# A minibinder against a guanylate kinase-like domain

The target was a guanylate kinase-like domain from a bony vertebrate. Its site centred on a strand, I130 to Y135, bordered by the N136–N137 turn and a helix bearing R117, E121, I124 and Q125.

Target sequence: MHRTVQVPPDTTTSAAADNPSIKVPDDKGLKHVTSNASDSESSYRSQEEYVLSYEPVTQQEVNYTRPVIILGPMKDRINDDLISEFPDKFRSCVPHTTRLKRDDEVDARDYHFVMSREQMEKDIQDHKFIEAGQYNNHLYGTSVQSVREVAEKGKHCILDVSGNAIKRLQSTMLYPIAIFVKPKSVENILEINKRLTEDQGRKMFDRAMKLKQEFTEHFTAIVQGDSLEEIYNTVKIIIEEQSGPFIWVPAKEKL

Starting binder: GLKKFLEKRRKRSVEEYKKILEIALKSGIRLHINQRFEPEEIEEVLKSAESEEERKEYEREINEFEEEVMKELKEIREEYEKKYSQ

Here is the predicted structure of the unmutated complex.
């Protein structure tokens, strides 16, 4: 069983439309709140919606395997399913932390353990991270280099990150496949994940709509469906279609 | 005692958070925050309790401290986000 190594979740975010779930290998004091445990078996293909853009694009050859960012409802389950079903194609990257290594942990496998908080603060300031967090006075982060290492080894780096990370990766010439799972309605969310209350479903829908409003121009694709199986099958097709070796990127000046 | 230890911890946590929050806002990076004691830290504090009643009191004090700190950090985030918003 693979362990997902991620930045801990943010508990101070009051209404951010983009509040990704961040997991640690041994979740001590953090809860992964997704309750969807249902397995889906199906050849269903969800309806995909092409992202309409008026921005100029150009074709670029890539010599790495594109990272994958999934946003919206069910993202954690889809991420877990991709890694579980295709462990030779998908993996998480190794995050950084200023927390001291525990006896049962291995440096550069569970985390890159950074010797000082000041060093990691400087690296964040120097744009070496696409996302960061503070948990119990320790810093955690997803570095550009860790993502690049996975991508250059020929695997899709599964990233559980905010939509802001899409732009951060693009500025380093690591163009992710960014897929937004767009719920059709609150009822659609509740049908896909029947363990949610109506209030939870409404909050999830509201967050998804804010996510769409803020990051639509950065999505590679928007996916809708009536079941997790349908959505998951469409996500797999999109990832295959978007893997390259030639991809479309904005024709803007390079950062 | 425990109260004095927790107050020192709160002061350090606030100072460290303000610094990294400013760095993140200026760098345009999303900063996530979750201020909780590690389970090992909680166990160490609870081991110092001399009775079950004292242990329960320590647990209450730790929980109250975490809630108060998170409330303060949330207020700081709102203040800083307004300061650096465009």
């Amino acid at each position: 069983m693979h362990r997902t190594v991620q930045v801990p979740p943010d508990t101070t975010t009051s209404a951010a439309a983009d509040n990704p779930s961040i997991k640690v290998p041994d979740d001590k004091g953090l809860k992964h709140v997704t309750s969807n445990a249902s397995d889906s078996e199906s050849s269903y293909r969800s309806q995909e919606e092409y992202v309409l853009s008026y921005e100029p694009v150009t074709q670029q050859e890539v010599n790495y395997t594109r990272p994958v960012i999934i946003l919206g409802p069910m993202k954690d389950r889809i991420n877990d399913d991709l890694i579980s079903e295709f462990p030779d194609k998908f993996r998480s990257c190794v995050p950084h932390t200023t927390r001291l290594k525990r006896d049962d942990e291995v440096d550069a496998r569970d985390y890159h353990f950074v010797m000082s908080r000041e060093q990691m603060e400087k690296d964040i300031q120097d744009h070496k991270f696409i996302e960061a967090g503070q948990y119990n006075n320790h810093l955690y982060g997803t570095s550009v280099q860790s993502v690049r290492e996975v991508a250059e080894k020929g695997k899709h780096c599964i990233l559980d990150v905010s939509g802001n990370a899409i732009k951060r990766l693009q500025s380093t010439m690591l163009y992710p496949i960014a897929i937004f799972v767009k719920p059709k309605s609150v009822e659609n969310i509740l049908e896909i994940n029947k363990r949610l209350t109506e209030d939870q479903g409404r909050k999830m829908f509201d967050r998804a709509m804010k996510l769409k409003q803020e990051f639509t121009e950065h999505f590679t694709a928007i996916v809708q469906g009536d079941s997790l199986e349908e959505i998951y099958n469409t996500v797999k097709i999109i990832i295959e279609e978007q893997s390259g070796p030639f991809i479309w990127v904005p024709a803007k000046e390079k950062l | 005692g425990l109260k004095k230890f927790l107050e020192k911890r709160r002061k350090r946590s606030v100072e460290e958070y303000k610094k990294i929050l400013e760095i993140a806002l200026k760098s345009g990076i999303r900063l996530h925050i979750n201020q909780r004691f590690e389970p090992e830290e909680i166990e160490e504090v609870l081991k110092s309790a001399e009775s079950e009643e004292e242990r329960k009191e320590y647990e209450r004090e730790i929980n109250e401290f975490e809630e108060e700190v998170m409330k303060e950090l949330k207020e700081i985030r709102e203040e800083y986000e307004k300061k650096y918003s465009q």

The 86-residue binder laid its first helix and a short strand against this site. All structures and outcomes were computed, and none was checked by experiment. Below, mutated residues belong to the binder and their contact partners to the target.

## Trial 1: E16→N, I20→V, I23→W

In the first helix, E16 formed a salt bridge with R117, I20 lay against E121 and L139, and I23 against E121, I124 and Q125. The variant was predicted to bind far worse. No reliable pose emerged, possibly because tryptophan crowded the target helix.

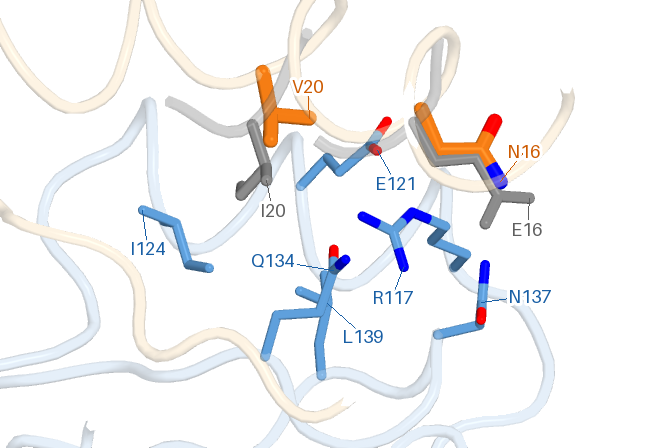
I20→V and E16→N overlaid near target R117, E121 and L139, with old side chains gray, new ones orange and target residues blue. Only one of the repeated predictions is pictured each time, with dashes for its possible hydrogen bonds; only those that persist from model to model count as bonds in the text.

## Trial 2: R9→L, S13→V

Earlier in that helix, R9 hydrogen-bonded to N136 and S13 to N137. The computed verdict was essentially unchanged binding. L9 made no lasting contact and V13 only grazed Q134 and N137, suggesting that the lost bonds had contributed little.

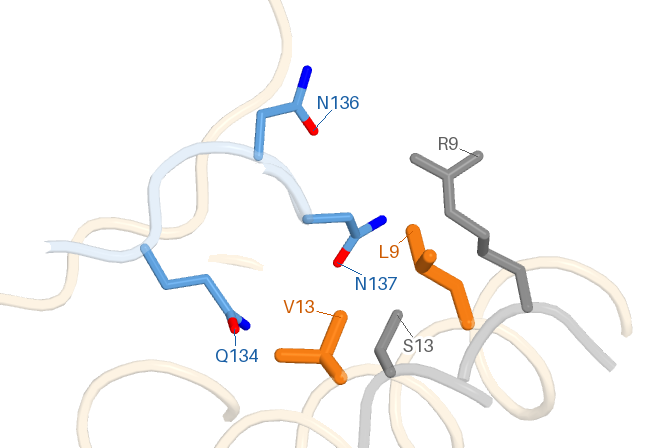
S13→V and R9→L near target Q134, N136 and N137.

## Trial 3: I20→V, I29→V, I33→Y

I20 rested on E121 and L139, and loop residue I29 on I124 and F129 through E131. In the strand, I33 touched T12 and Q134 and made backbone hydrogen bonds to D10 and T11. The mutations pushed predicted binding upward, giving a new working design.

V20 kept its partners, V29 retained only E131, and Y33 made glancing contacts. Binder S13 and Y17 gained contact with target Q134, and binder S27 with the backbone of target I124. Smaller side chains may have let the helix settle, though no mutation was tested alone.

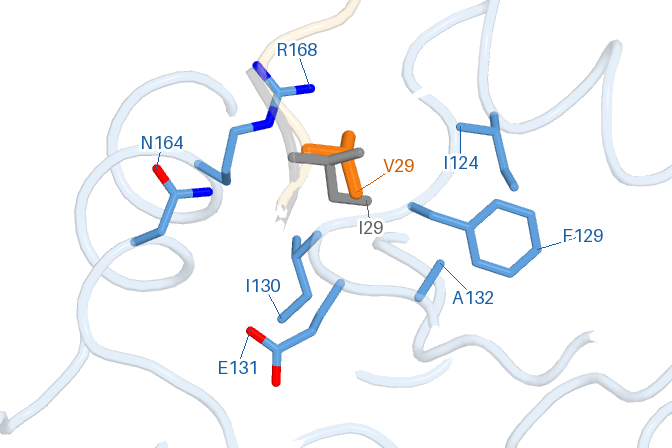
I29→V near target I124, F129 and E131.

## Trial 4: I23→F, L31→I

I23 met the target helix, while strand residue L31 covered A132 and G133. The result was probably a much poorer binder, according to the model. It had no dependable pose: either aromatic bulk or branching close to the strand backbone could have spoiled the fit.

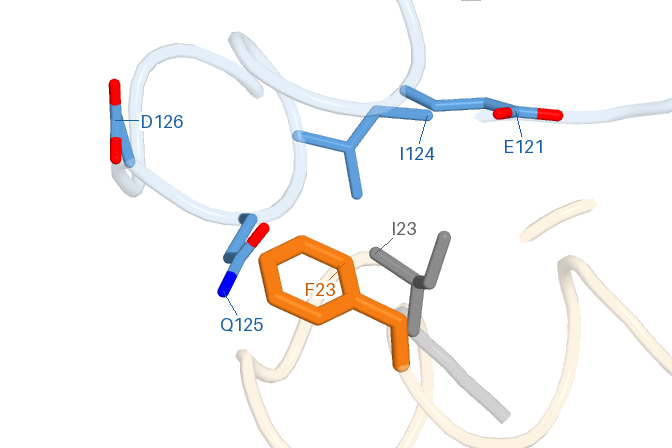
I23→F overlaid near target E121, I124 and Q125.

## Trial 5: H32→G, Y33→I, Q35→L

H32 hydrogen-bonded to E131 and paired its backbone with A132 and Q134. Y33 brushed Q134, and loop residue Q35 bonded to N136. The variant fell far short of the working design in predicted binding. It could not be placed confidently; glycine may have loosened the strand, and leucine could not supply a side-chain hydrogen bond.

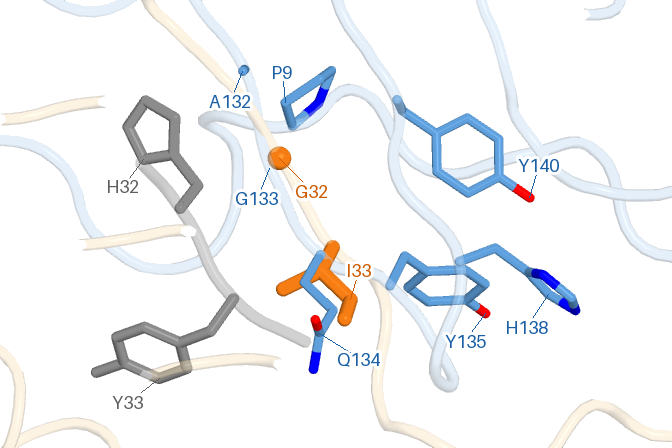
H32→G and Y33→I overlaid near target A132, Q134 and Y135.

## Trial 6: S27→T, Y33→L, E38→T

S27, ending the first helix, bonded to the backbone of I124 and Q125. Y33 made light contacts, and loop residue E38 paired with R102. With these replacements, predicted binding was far weaker. No convincing pose remained to explain why, although threonine lacked the charge to pair with arginine.

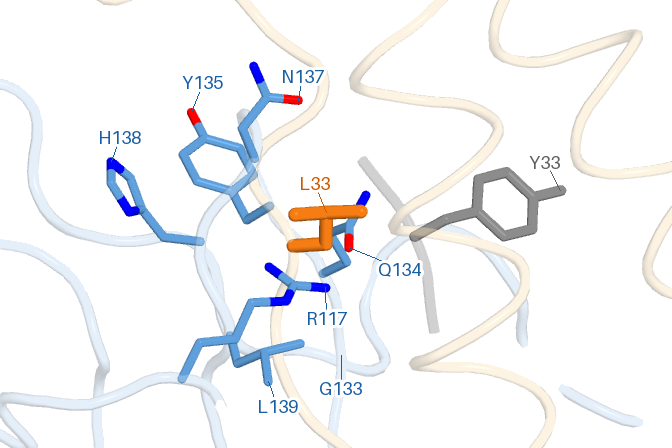
Y33→L overlaid near target Q134 and Y135.

## Trial 7: E16→N, Y17→F

E16 held its salt bridge to R117, and neighbouring Y17 leaned on Q134. The computed verdict was improved binding, and both mutations entered the working design.

N16 stayed against R117 and added a hydrogen bond to N137, while F17 kept Q134. Binder S13 and S27 lost bonds to target N137 and I124, respectively. A short amide apparently suited this spot despite the lost salt bridge. With N16 and V20 both accepted, W23 became the likeliest cause of the first trial's result.

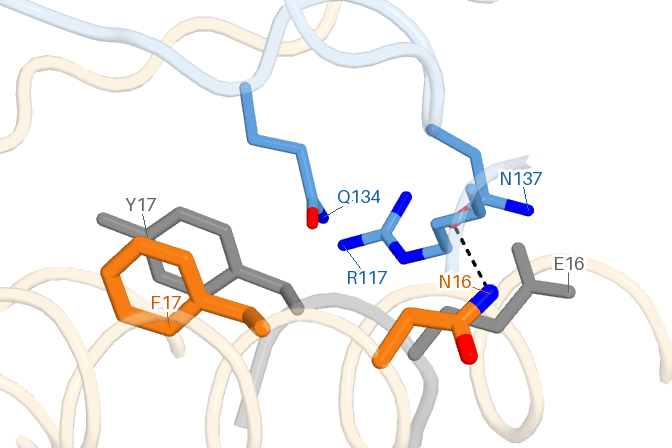
E16→N and Y17→F near target R117, Q134 and N137.

## Trial 8: S13→N, E38→D, E75→K

S13 touched N137 and made a backbone hydrogen bond with Q134, E38 paired with R102, and third-helix E75 had no persistent partner. The set raised predicted binding and was carried forward.

N13 kept those contacts and added a bond to N136, though binder R36 lost one there. D38 exchanged R102 for a hydrogen bond to H138, and K75 stayed clear of the target. A better polar match around the turn was a plausible cause.

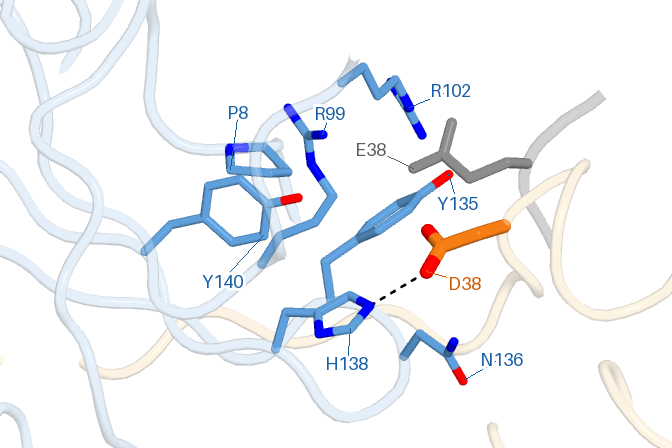
E38→D near target R102 and H138.

## Trial 9: S27→V, G28→L, D38→E

S27 and loop residue G28 made backbone hydrogen bonds with R168 and N164, respectively, and D38 bonded to H138. The prediction was a much weaker binder, with no settled pose. Glutamate had served at 38 before, so suspicion fell on the larger residues where the helix turned into the loop.

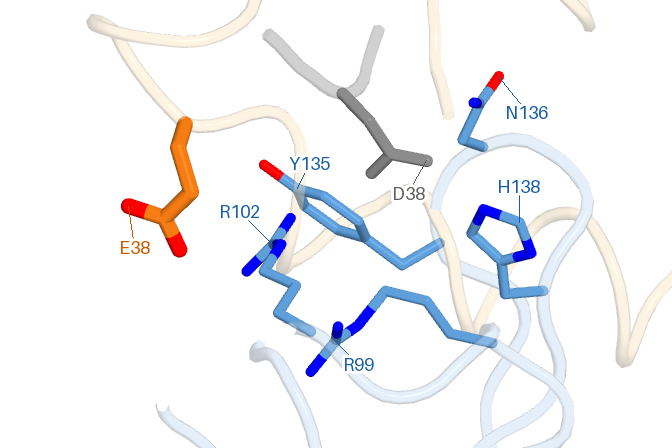
D38→E overlaid near target R102 and H138.

## Trial 10: I23→Y, F37→L, E40→K

I23 sat on the target helix, loop residue F37 skimmed N136, and second-helix E40 formed a salt bridge with R102. The variant was predicted to underperform the working design badly. Its placement was uncertain, as with the other aromatics at 23, and lysine may also have repelled R102.

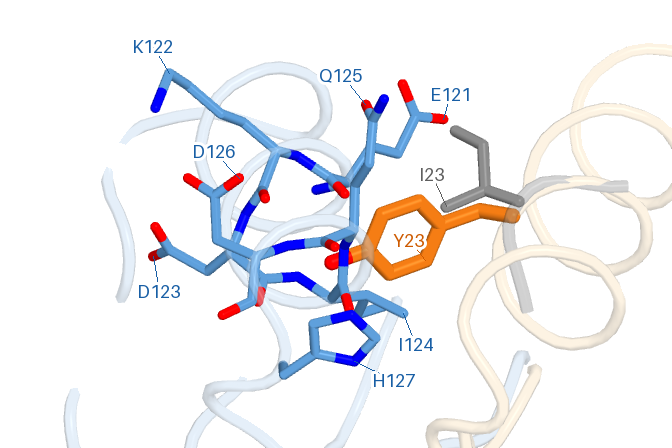
I23→Y overlaid near target E121, I124 and Q125.

## Trial 11: R12→P, N13→Q, Y33→D

R12 lay against N137, N13 engaged Q134, N136 and N137, and Y33 grazed Q134. Modelled binding was far poorer. The pose shifted: P12 scarcely reached N137, Q13 lost N136, and D33 still only brushed Q134. Binder G28 lost target N164, and binder D38 moved from target H138 to R102. Proline may have distorted the helix.

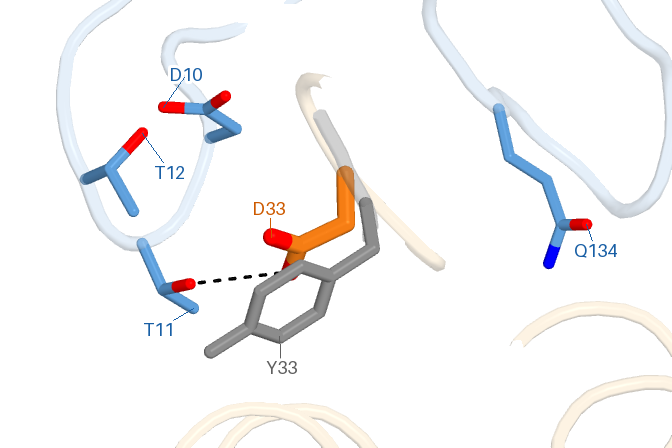
Y33→D near target D10, T12 and Q134.

## Trial 12: K19→N, L31→W, R36→W

K19, in the first helix, formed a salt bridge with E121, L31 covered A132 and G133, and loop residue R36 skimmed N136. The computed verdict was sharply reduced binding. No credible pose was found; asparagine gave up the charge pair, and tryptophan at 31 was perhaps too large.

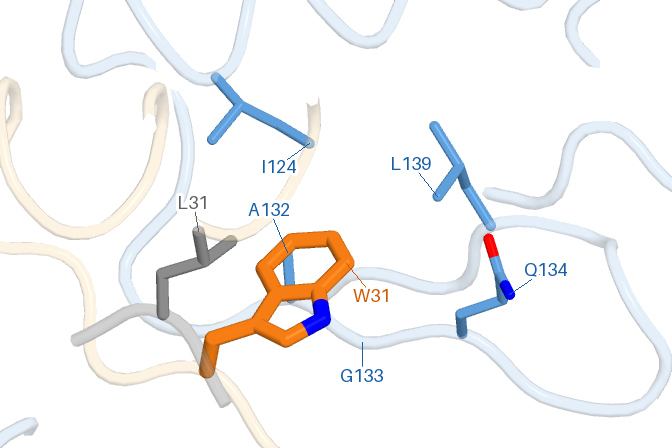
L31→W near target A132, G133 and L139.

## Trial 13: H32→R, Y33→I, Q35→L

H32 bonded to E131 and the target strand's backbone, Y33 brushed Q134, and Q35 bonded to N136. These mutations drove predicted binding steeply down. The binder docked differently, with R32 on E55 and V57, I33 on Y54, and L35 on Y50 and L52. Losing the histidine and amide may have removed its preference for the original strand.

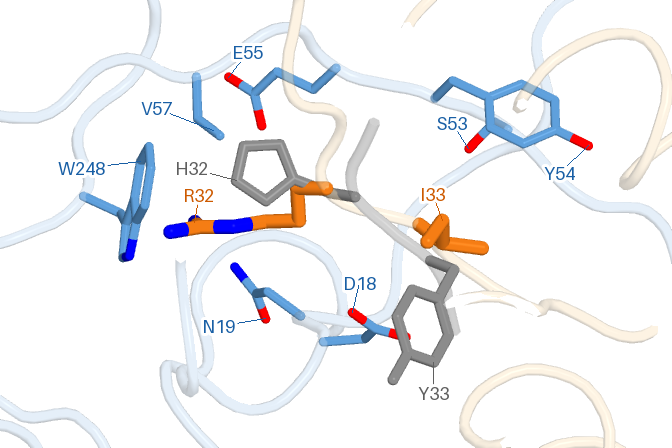
H32→R and Y33→I overlaid near target Y54, E55 and V57.

## Trial 14: V20→I, V29→Y, H32→I

V20 touched E121 and L139, V29 nestled among I124, E131 and R168, and H32 bonded to E131. The model indicated a much worse binder. In a shifted pose, Y29 bonded to the backbone of I124 and F129, but I20 lost E121, and I32 lost its hydrogen bonds to E131 and A132. Tyrosine may have wedged the partners apart.

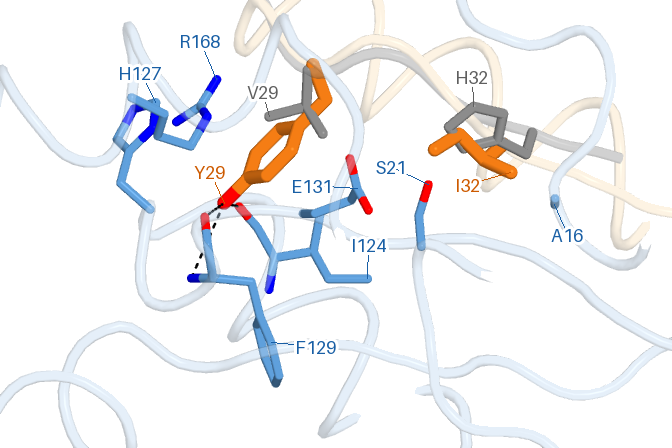
H32→I and V29→Y overlaid near target I124, F129 and E131.

## Trial 15: I23→A, Y33→I, E41→F

I23 contacted E121, I124 and Q125, Y33 grazed Q134, and second-helix E41 bonded to N136. The variant trailed the working design widely in predicted binding. The pose moved, A23 and F41 had no stable partners, I33 brushed S53 and Y54, and binder K19 lost target E121. Alanine was probably too small to hold the helices together.

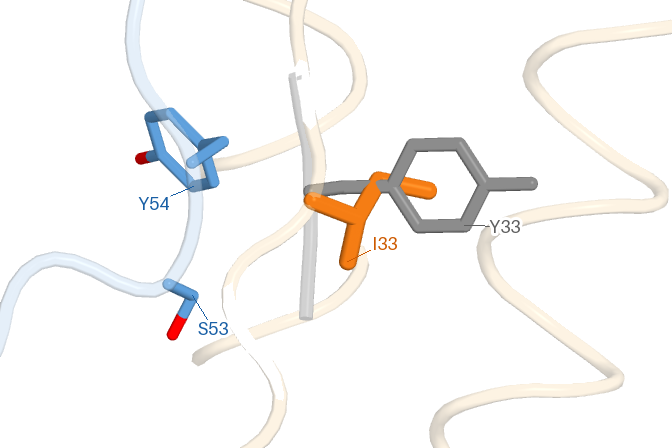
Y33→I overlaid near target S53 and Y54.

## Trial 16: R30→Q, Q35→W

Loop residue R30 paired its backbone with A132 and rested on N164, while Q35 bonded to N136. The variant was predicted to bind less well. Q30 kept the backbone pairing but lost N164, W35 only skimmed N136, and binder D38 lost target H138. These peripheral losses plausibly explained the decline.

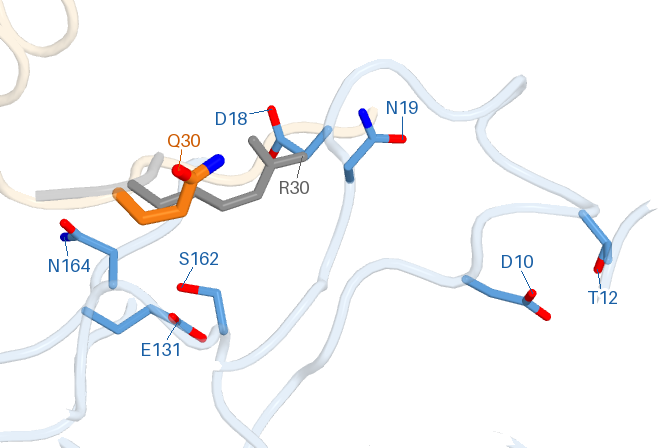
R30→Q near target E131, S162 and N164.

## What the predictions favored

The best design came from trial 8 and carried S13→N, E16→N, Y17→F, I20→V, I29→V, I33→Y, E38→D and E75→K. It had a confidently modelled interface and far better predicted binding than the start.

Final binder: GLKKFLEKRRKRNVENFKKVLEIALKSGVRLHYNQRFDPEEIEEVLKSAESEEERKEYEREINEFEEEVMKELKKIREEYEKKYSQ

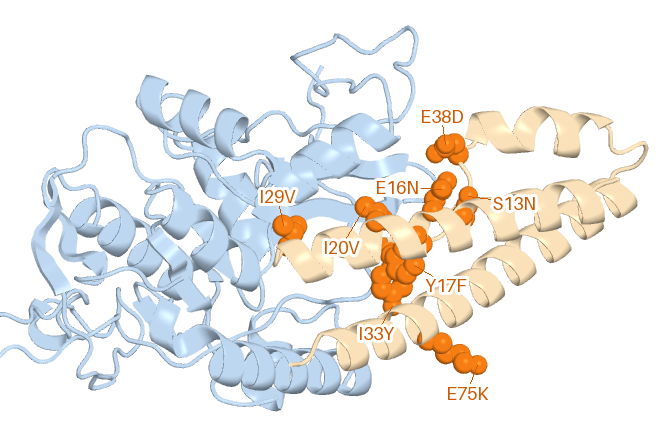
The final complex, with the target pale blue, the binder pale orange and mutated side chains as orange spheres.

The predictions favored backbone pairing of binder residues 30, 32 and 34 with target A132, Q134 and N136, supported by L31 and by H32 bonding to target E131. Against the target helix, they favored modest aliphatic side chains at binder 20, 23 and 29, with K19 opposite target E121. Around the target's N136–H138 stretch, they favored polar binder residues: N13, N16, Q35, D38 and E41, with E40 facing target R102.

Variants fared poorly with aromatics or alanine at binder 23, larger residues at 27 to 29, proline at 12, hydrophobic residues at 35, or any tested replacement of L31 or H32. Because mutations always came in groups, each of these preferences remained an inference.